# Fitting a helical minibinder to alanine racemase

How should a small protein cover a surface where oily and charged groups lie side by side? Burying a hydrophobic patch can pay well, but stripping water from a neighbouring polar group costs energy unless a new partner takes its place. That was the problem posed by this site on alanine racemase from Ligilactobacillus salivarius. All structures and binding effects here were computed, and none was measured experimentally.

The target sequence was: MVIGRHRNTRAIISLEAIKHNVATQISKLKDGQSLFAVVKANAYGHGMIPVAKAAKEAGANGFCVAIIDEGIALRESGIKDPILILGVNPASEAVCMAKHDLSVAVGTLEFLTEAQKLLQEEKQRLKIHLALDTGMGRIGFRNTEDLKEAVDFIEKHSDQLKCEGVFTHFSTADSKDPAYFEKQSQKFDELVGVLKKKPKYIHQANSATALWHPNFEGNLVRMGISMYGLNPSGDMIDETWNLEPALSLESELVAVKEVEAGSSIGYGATYTSSQSEWIGTVPIGYADGWLRRMQGFKVLIDGQYCEIVGRVCMDQFMVRLPKKYDLGTKVTLIGENNGKVITAQDVANYADTIHYEIMCNITERVPRIYK

The starting binder, 76 residues long, was: RKFDFDDEDDLLRYKLILSMFEDMYVELSFNYKFFKDKYKNNLKSEEEKKKFKKKDKKYKKAFKKFFKRFKKFLSR

Computed backbone of the complex, before any changes:
Amino acid sequence: MVIGRHRNTRAIISLEAIKHNVATQISKLKDGQSLFAVVKANAYGHGMIPVAKAAKEAGANGFCVAIIDEGIALRESGIKDPILILGVNPASEAVCMAKHDLSVAVGTLEFLTEAQKLLQEEKQRLKIHLALDTGMGRIGFRNTEDLKEAVDFIEKHSDQLKCEGVFTHFSTADSKDPAYFEKQSQKFDELVGVLKKKPKYIHQANSATALWHPNFEGNLVRMGISMYGLNPSGDMIDETWNLEPALSLESELVAVKEVEAGSSIGYGATYTSSQSEWIGTVPIGYADGWLRRMQGFKVLIDGQYCEIVGRVCMDQFMVRLPKKYDLGTKVTLIGENNGKVITAQDVANYADTIHYEIMCNITERVPRIYK
Amino acid sequence: RKFDFDDEDDLLRYKLILSMFEDMYVELSFNYKFFKDKYKNNLKSEEEKKKFKKKDKKYKKAFKKFFKRFKKFLSR
């Protein structure tokens, strides 16, 4: 897919907002606690390299990625801080990860035994985060015997393997029962309690909120969606996070025409004007990730909410205007415009989804502009 | 829209969104746990008890709303 550089449709990323959000979280850490910035999936569509560099500038102690290639790209950009790969990887990649100084999540003894042989042959050492399975059907070590065996193996082969951390990723599989989450948390504490030497990092798959509470045992937060200025719960919990949204989605009017009463607008004639009115064309469509179901939603133009009329087409959609506007007039799909706001959460609510999906749907065809 | 799991891009997108629902659940669950822990040992007045019940009700509504959205996602 190509980048639409010759169209004034942009995802604008505020690096100052990223820095603010990271610095806000860091100000709440205790001595000895660390923050890793989660930049997987191209920083949730914001652009991995610029976001990672902004987070580092704001004081992030390391990074989390999903795949090896994301870690390599960070190293090639000059990042020297810890990088943890959270995804499942074959042991055949152990030497590659070690040579790039990447830490990796490991959930089986089989990985350790195979990786150790390859690392010994290449005279490499791999940093490990032991994944603990505190739920059903997840990856990781499930009981104290298996965990002890893995730790003993790592200690025996310390020339090739280093236990840098231990963590879990909580499961929602039986989430109807509130006790299920508590059971997973208690299981994590039990498993960690078996370790004779505690690793440098003890962390759960959760946000910085867990570190704000005095009874939390971890010393590393993986900062995800809140780094991008969005409420981790969406709109489900009314909390003030003092965070700044980093992403705006903006375009412009490329056509403006007056239509008469009875005119059908857009593909399939799903909208018919009831009176003479102005219709604008906005050059962003479902090939850019702006969903077809957004018909009837709103955009912002000159501080006015304007309705999307007709179906969203592949490359464009139409809006009803309160008056004639000039070509090139700014259209805000997500963000602030003359005192009014459309949030990613507002879009998600209309689309009956979560704000994560709205941001991740914006394709590479929409260039990211960093400020 | 429905995901086509034979399409590698759709499968990847599904897994990403699924992981983000999991992240939301964990965040909501930790916030609820810490809210309960904060008030468990320090409900001294009828006013404080009333504030606890109101916020507890908000959390229960939030979980119900989350699972409704999650169920819709899983049906895609």

The binder's first helix made most of the contacts, setting Met20 against target Tyr44 and Tyr356, and Phe30 against target Phe170 and Phe181. Its second helix lay along the target loop bearing Asp235, Met236 and Ile237. A script chose the mutations, and each mutant was built on the running best and compared with it.

## p.Phe70Lys/p.Lys72Glu

This mutant left predicted affinity about level. Binder Phe70 had only grazed target Thr172, whereas lysine hydrogen-bonded to it. Meanwhile, glutamate at binder position 72 gave up the lysine's salt bridge to target Asp352 and merely brushed target Arg293. Gain and loss may have cancelled, and the starting design remained the running best.

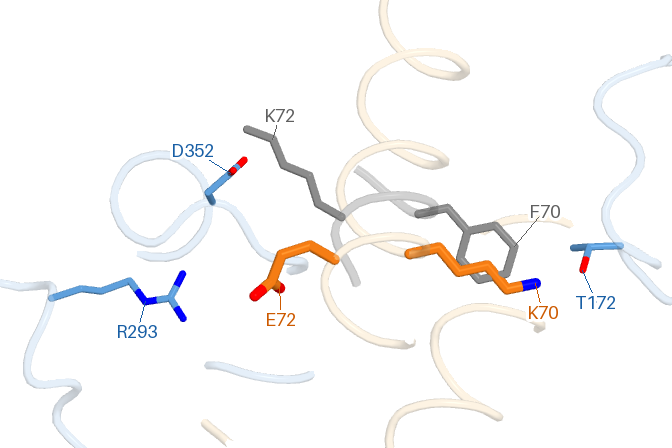
Binder p.Phe70Lys/p.Lys72Glu is shown with old side chains in gray, new ones in orange, and target Thr172, Arg293 and Asp352 in blue. The close-ups each come from a single predicted structure, whose polar contacts are dashed; the description keeps to bonds found in a majority of the models.

## p.Phe34Trp

With p.Phe34Trp, the interface was predicted to bind much as before. Phenylalanine had rested against target Ala210 and His213, and tryptophan kept only the histidine. The larger ring apparently found nothing more to cover, and it was not retained.

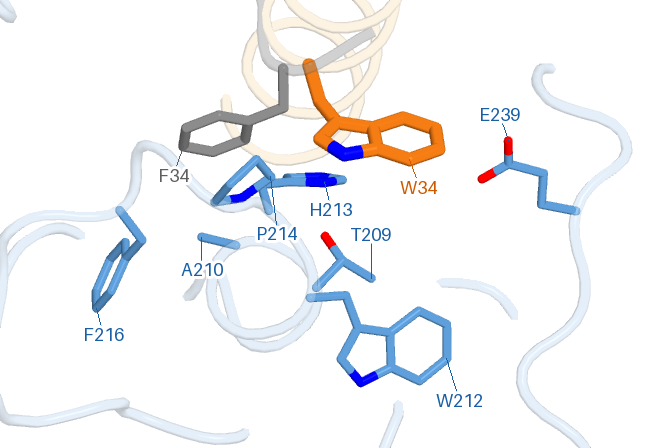
Binder p.Phe34Trp is shown near target Ala210, Trp212, His213 and Phe216.

## p.Met20Leu/p.Phe30Gln

Predicted binding after these mutations was better than that of the running best. Binder Leu20 preserved methionine's contacts with target Tyr44, Tyr356 and Cys360, using a less flexible side chain. At binder position 30, glutamate exchanged the ring's broad footprint for a smaller one on target Phe181 and Ala205.

Elsewhere, binder Asp23 and Asn31 gained hydrogen bonds to target Tyr44 and Ser233, respectively, although binder Leu16 lost its packing and Lys33 its salt bridge. Perhaps removing the ring let the helix settle more comfortably, but neither mutation was tested alone. Both were carried forward.

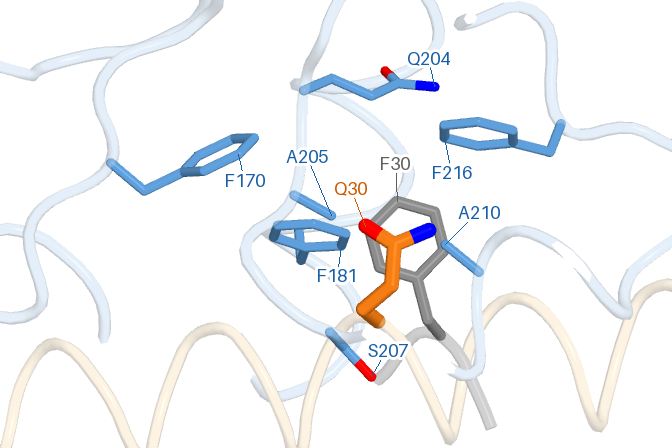
Binder p.Phe30Gln is shown among target Phe170, Phe181, Ala205 and Phe216.

## p.Asn41Lys

Computed affinity showed no real departure from the running best. In this binder loop, neither asparagine nor lysine held a lasting contact with the target, so the added charge presumably had no partner. Binder Leu16 returned to target Ala41 without evident benefit, and the mutation was dropped.

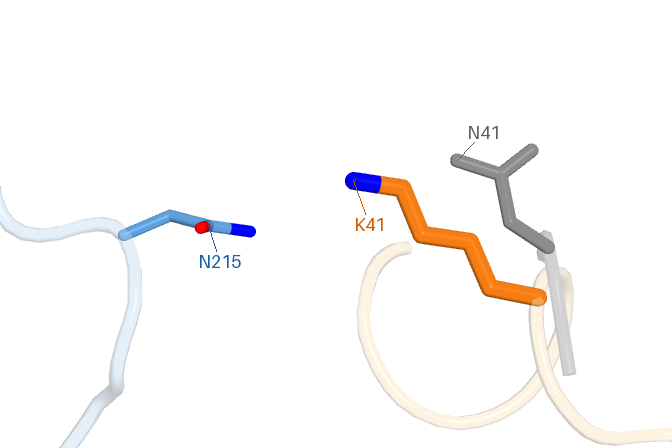
Binder p.Asn41Lys is shown with target Asn215.

## p.Met24Gln

Adding p.Met24Gln was expected to make little difference to binding. Methionine had touched target Ser233, Ile354 and Tyr356, and glutamine retained the latter pair. Its similar length may have let it stand in here despite its polar tip. The running best kept methionine.

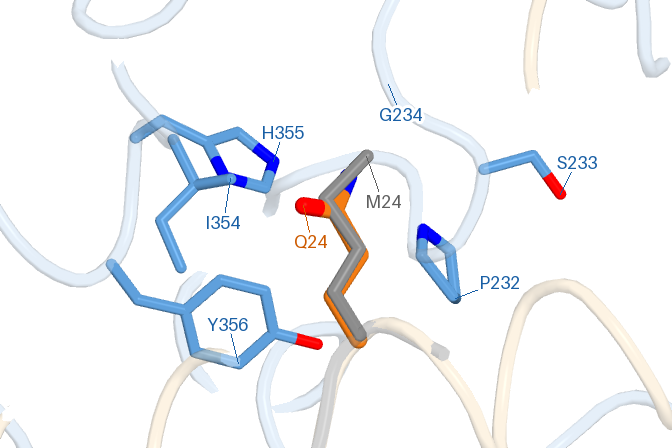
Binder p.Met24Gln is shown beside target Ser233, Ile354 and Tyr356.

## p.Glu27Ser/p.Phe34Tyr

This mutant brought a loss of predicted affinity. Binder Glu27 had stretched along target Asn206, Ser207 and Pro232 and hydrogen-bonded to target Tyr356, while serine reached only the proline. Binder Tyr34 stayed on target His213 but lost Phe216, and binder Asp23 let go of target Tyr44 and Tyr356. Shortening residue 27 plausibly unravelled a polar network, though the tyrosine may have contributed. Neither mutation was kept.

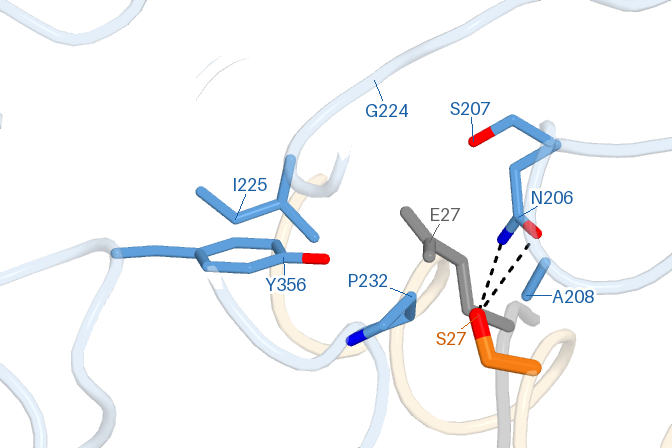
Binder p.Glu27Ser is shown with target Asn206, Ser207, Pro232 and Tyr356.

## p.Lys58Gln

For this mutant, the modelled interface bound better. Lysine, on the binder's second helix, had only skimmed target Met236 and Ile237. Glutamine did the same and also brushed target Asp238. These faint contacts did not explain the gain, but Gln58 joined the running best.

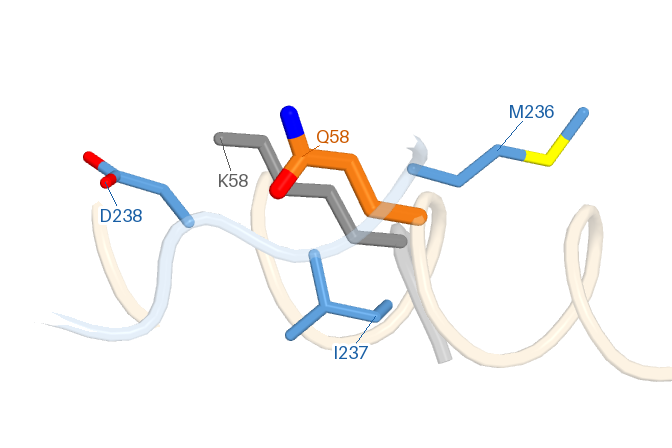
Binder p.Lys58Gln is shown near target Met236, Ile237 and Asp238.

## p.Asn31Met/p.Lys33Ile

Binding after this pair was predicted to surpass that of the running best. Binder Asn31 had hydrogen-bonded to target Ser207, Thr209 and Ser233, whereas methionine nestled against target Pro232, Ser233 and Ile237. Binder Ile33 took over lysine's contact with target Phe181. Binder Met24 also gained packing on target Ser233 and His355, while binder Glu27 lost its hydrogen bond to target Tyr356.

Interfacial hydrogen bonds must compete with water, so trading some for nonpolar burial could have been profitable. The contributions could not be separated, and both mutations went forward.

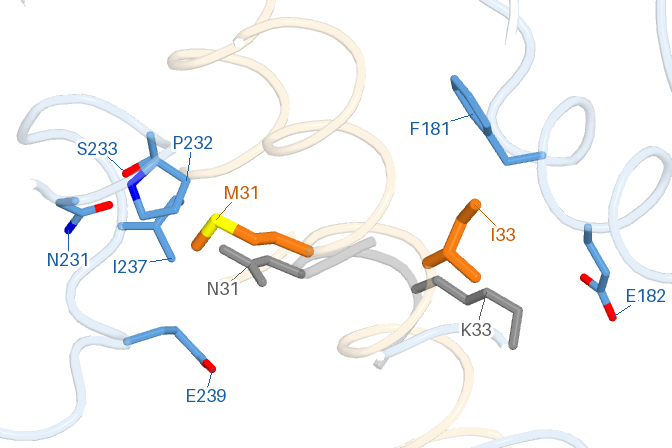
Binder p.Asn31Met/p.Lys33Ile is shown with target Phe181, Pro232, Ser233 and Ile237.

## p.Met24Gln/p.Ile33Leu

Computed affinity declined from the running best. Binder Gln24 hydrogen-bonded to the backbone of target Pro232 but surrendered methionine's contacts with target Ser233 and His355. Binder Leu33 still met target Phe181 and added Glu182, while binder Lys65 lost its hydrogen bond to target Asn349.

Glutamine at position 24 had been neutral earlier, so either methionine now had more to lose, or leucine fitted less well, or both. The pair was discarded.

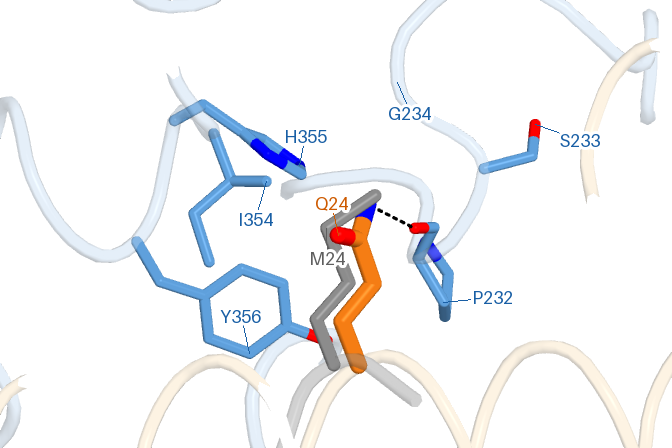
Binder p.Met24Gln is shown among target Pro232, Ser233, His355 and Tyr356.

## p.Phe21Tyr/p.Lys38Glu

Adding these mutations was predicted to weaken binding. Binder Tyr21 leaned on target Ile354 as phenylalanine had, and binder residue 38 had no persistent target partner in either form. The direct contacts therefore offered no explanation. The cost may have arisen elsewhere, since binder Gln30 lost its hydrogen bond to the backbone of target Asn206, and binder Lys55 its salt bridge to target Glu239. The running best stood.

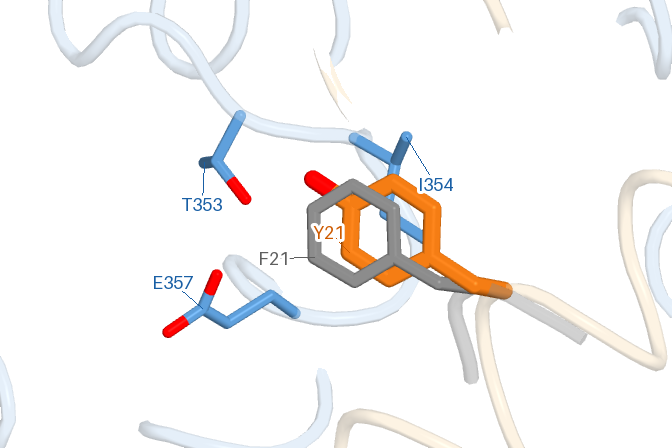
Binder p.Phe21Tyr is shown beside target Thr353, Ile354 and Glu357.

## p.Phe21Leu/p.Arg76Tyr

This mutant produced a large loss of predicted affinity. Binder Leu21 still reached target Ile354, but replacing the binder's terminal arginine erased a salt bridge to target Glu357, and tyrosine found no stable partner. The binder also shifted position, with its Leu20 leaving target Tyr44 and Cys360 and its Met24 leaving target His355. The lost charge pair, the smaller side chain at 21, or both may have unseated it. Neither mutation was retained.

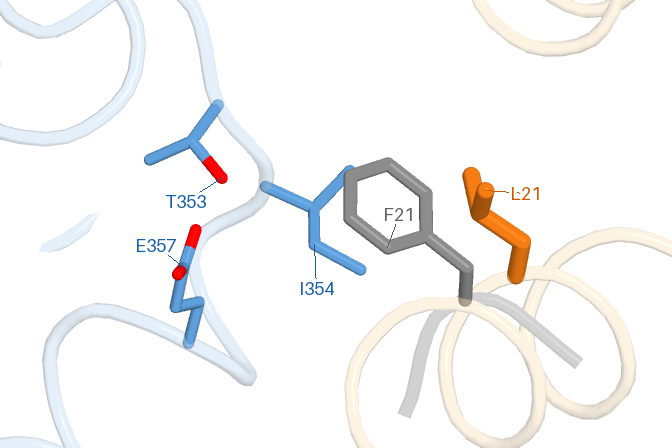
Binder p.Phe21Leu is shown with target Thr353, Ile354 and Glu357.

## p.Val26Glu

With p.Val26Glu, the modelled interface bound about equally well. Valine had made only glancing contact with target Phe170, Ala205 and Asn206. Glutamate lay against target His169 and Ala205 and formed a salt bridge with target Arg222. Dehydrating the carboxylate may have consumed what those contacts earned, and valine stayed.

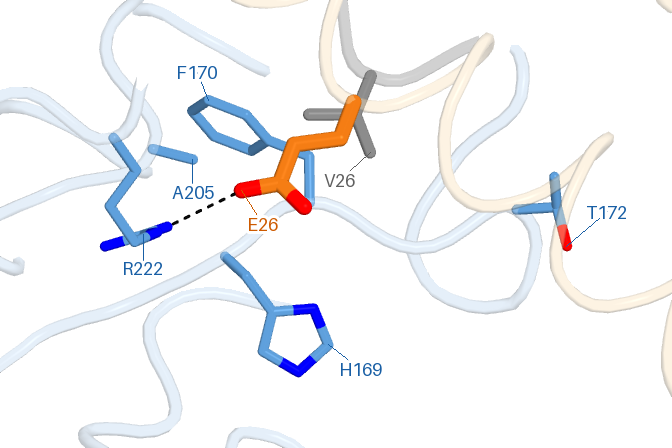
Binder p.Val26Glu is shown near target His169, Ala205 and Arg222.

## p.Met24Gln/p.Met31Phe

Predicted binding after these mutations was far worse than that of the running best. Binder Gln24 again lacked the contacts with target Ser233 and His355. Binder Phe31 kept target Pro232 and Ser233 but exchanged Ile237 for Ala208, Trp212 and Trp241. Binder Gln30 and Lys65 lost hydrogen bonds to target Asn206 and Asn349, respectively. The rigid ring may have widened its own footprint at the expense of other contacts, although its effect was not isolated. The mutant was set aside.

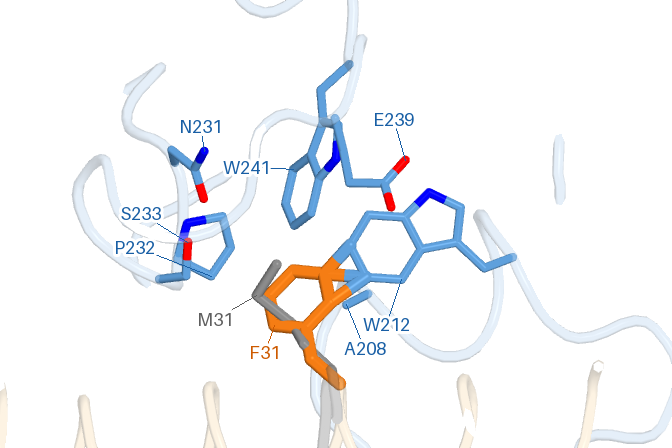
Binder p.Met31Phe is shown among target Ala208, Trp212, Pro232 and Trp241.

## p.Met24Gln/p.Tyr59Ile

Computed affinity fell steeply from the running best. Binder Gln24 traded packing on target Ser233 and His355 for a hydrogen bond to the backbone of target Pro232. Binder Ile59 touched target Ile237 as tyrosine had, but along the same helix Lys65 released target Asn349, while binder Phe63 and Phe67 met target Pro178 and Lys176. Removing the aromatic ring may have changed how that helix sat, compounding any cost at position 24. The pair was not kept.

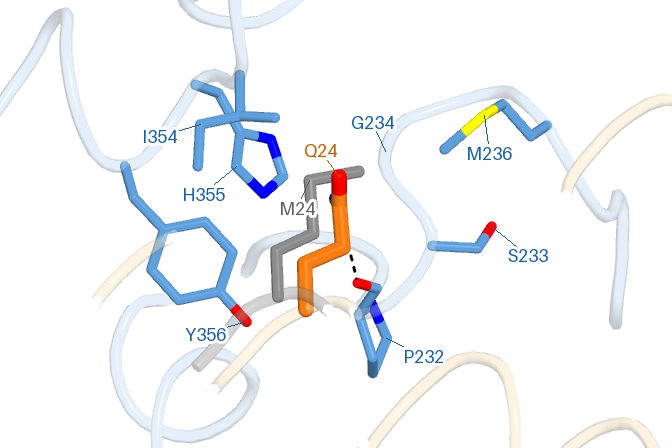
Binder p.Met24Gln is shown with target Pro232, Ser233, Met236 and His355.

## p.Ile17Asp/p.Ile33Trp

Adding this pair was expected to loosen binding. Binder Ile17 had rested against target Glu357, and aspartate put a negative charge beside that carboxylate. Binder Trp33 spread from target Phe181 onto Glu182 and His213, but binder Gln30 lost its bond to the backbone of target Asn206, and binder Lys65 its salt bridge to target Asp235. Repulsion was a plausible cause, though tryptophan's bulk could also have mattered. Both were dropped.

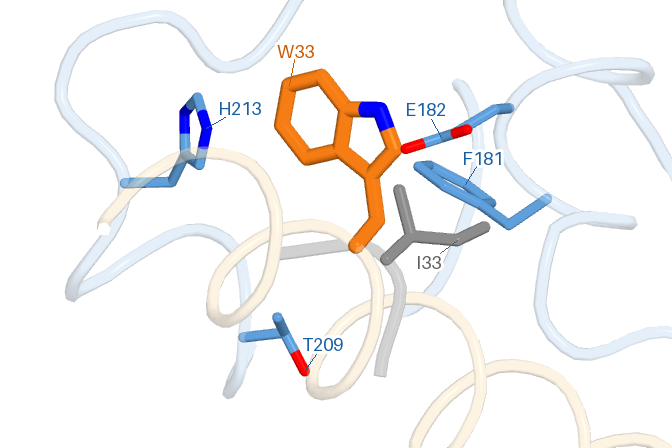
Binder p.Ile33Trp is shown near target Phe181, Glu182 and His213.

## The final design and what the predictions favored

The best design overall carried p.Met20Leu/p.Phe30Gln/p.Asn31Met/p.Lys33Ile/p.Lys58Gln. It was predicted to bind far better than the start, and its interface was modelled with confidence.

Its sequence was: RKFDFDDEDDLLRYKLILSLFEDMYVELSQMYIFFKDKYKNNLKSEEEKKKFKKKDKQYKKAFKKFFKRFKKFLSR

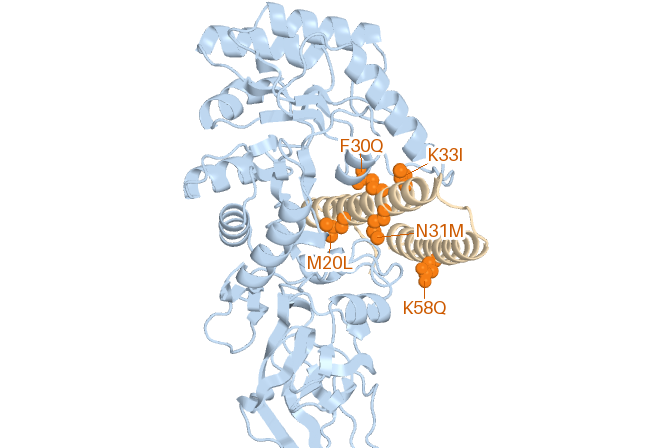
The final complex is shown with the target in pale blue, the binder in pale orange, and side chains that differ from the start as orange spheres.

Along the binder's first helix, the predictions favored medium-sized hydrophobic side chains: Leu20 against target Tyr44 and Tyr356, Met24 against target Ile354 and His355, Met31 against target Pro232 and Ile237, and Ile33 against target Phe181. Among them sat polar residues with enough reach, including binder Asp23 paired with target Lys40, binder Glu27 alongside target Pro232, and binder Gln30 bonded to target Asn206.

The favored binder also kept aromatic Phe21 and Tyr59 on target Ile354 and Ile237, respectively, and had glutamine in place of lysine at 58. Its Lys55, Lys65, Arg69, Lys72 and Arg76 supplied positive charges for the target's Glu239, Asp235, Asp352 and Glu357.

The predictions disfavored mutants that put an acid at binder position 17, shortened 27, placed large rings at 31 or 33, or replaced Phe21, Tyr59 or Arg76. Glutamine at 24 was tolerated alone on an earlier design but fared poorly in every later pairing. Because all these warnings came from paired mutations, they applied most firmly to the combinations tried. Extra contacts at a single position did not reliably improve predicted binding, so each side chain had to be judged together with what happened across the rest of the interface.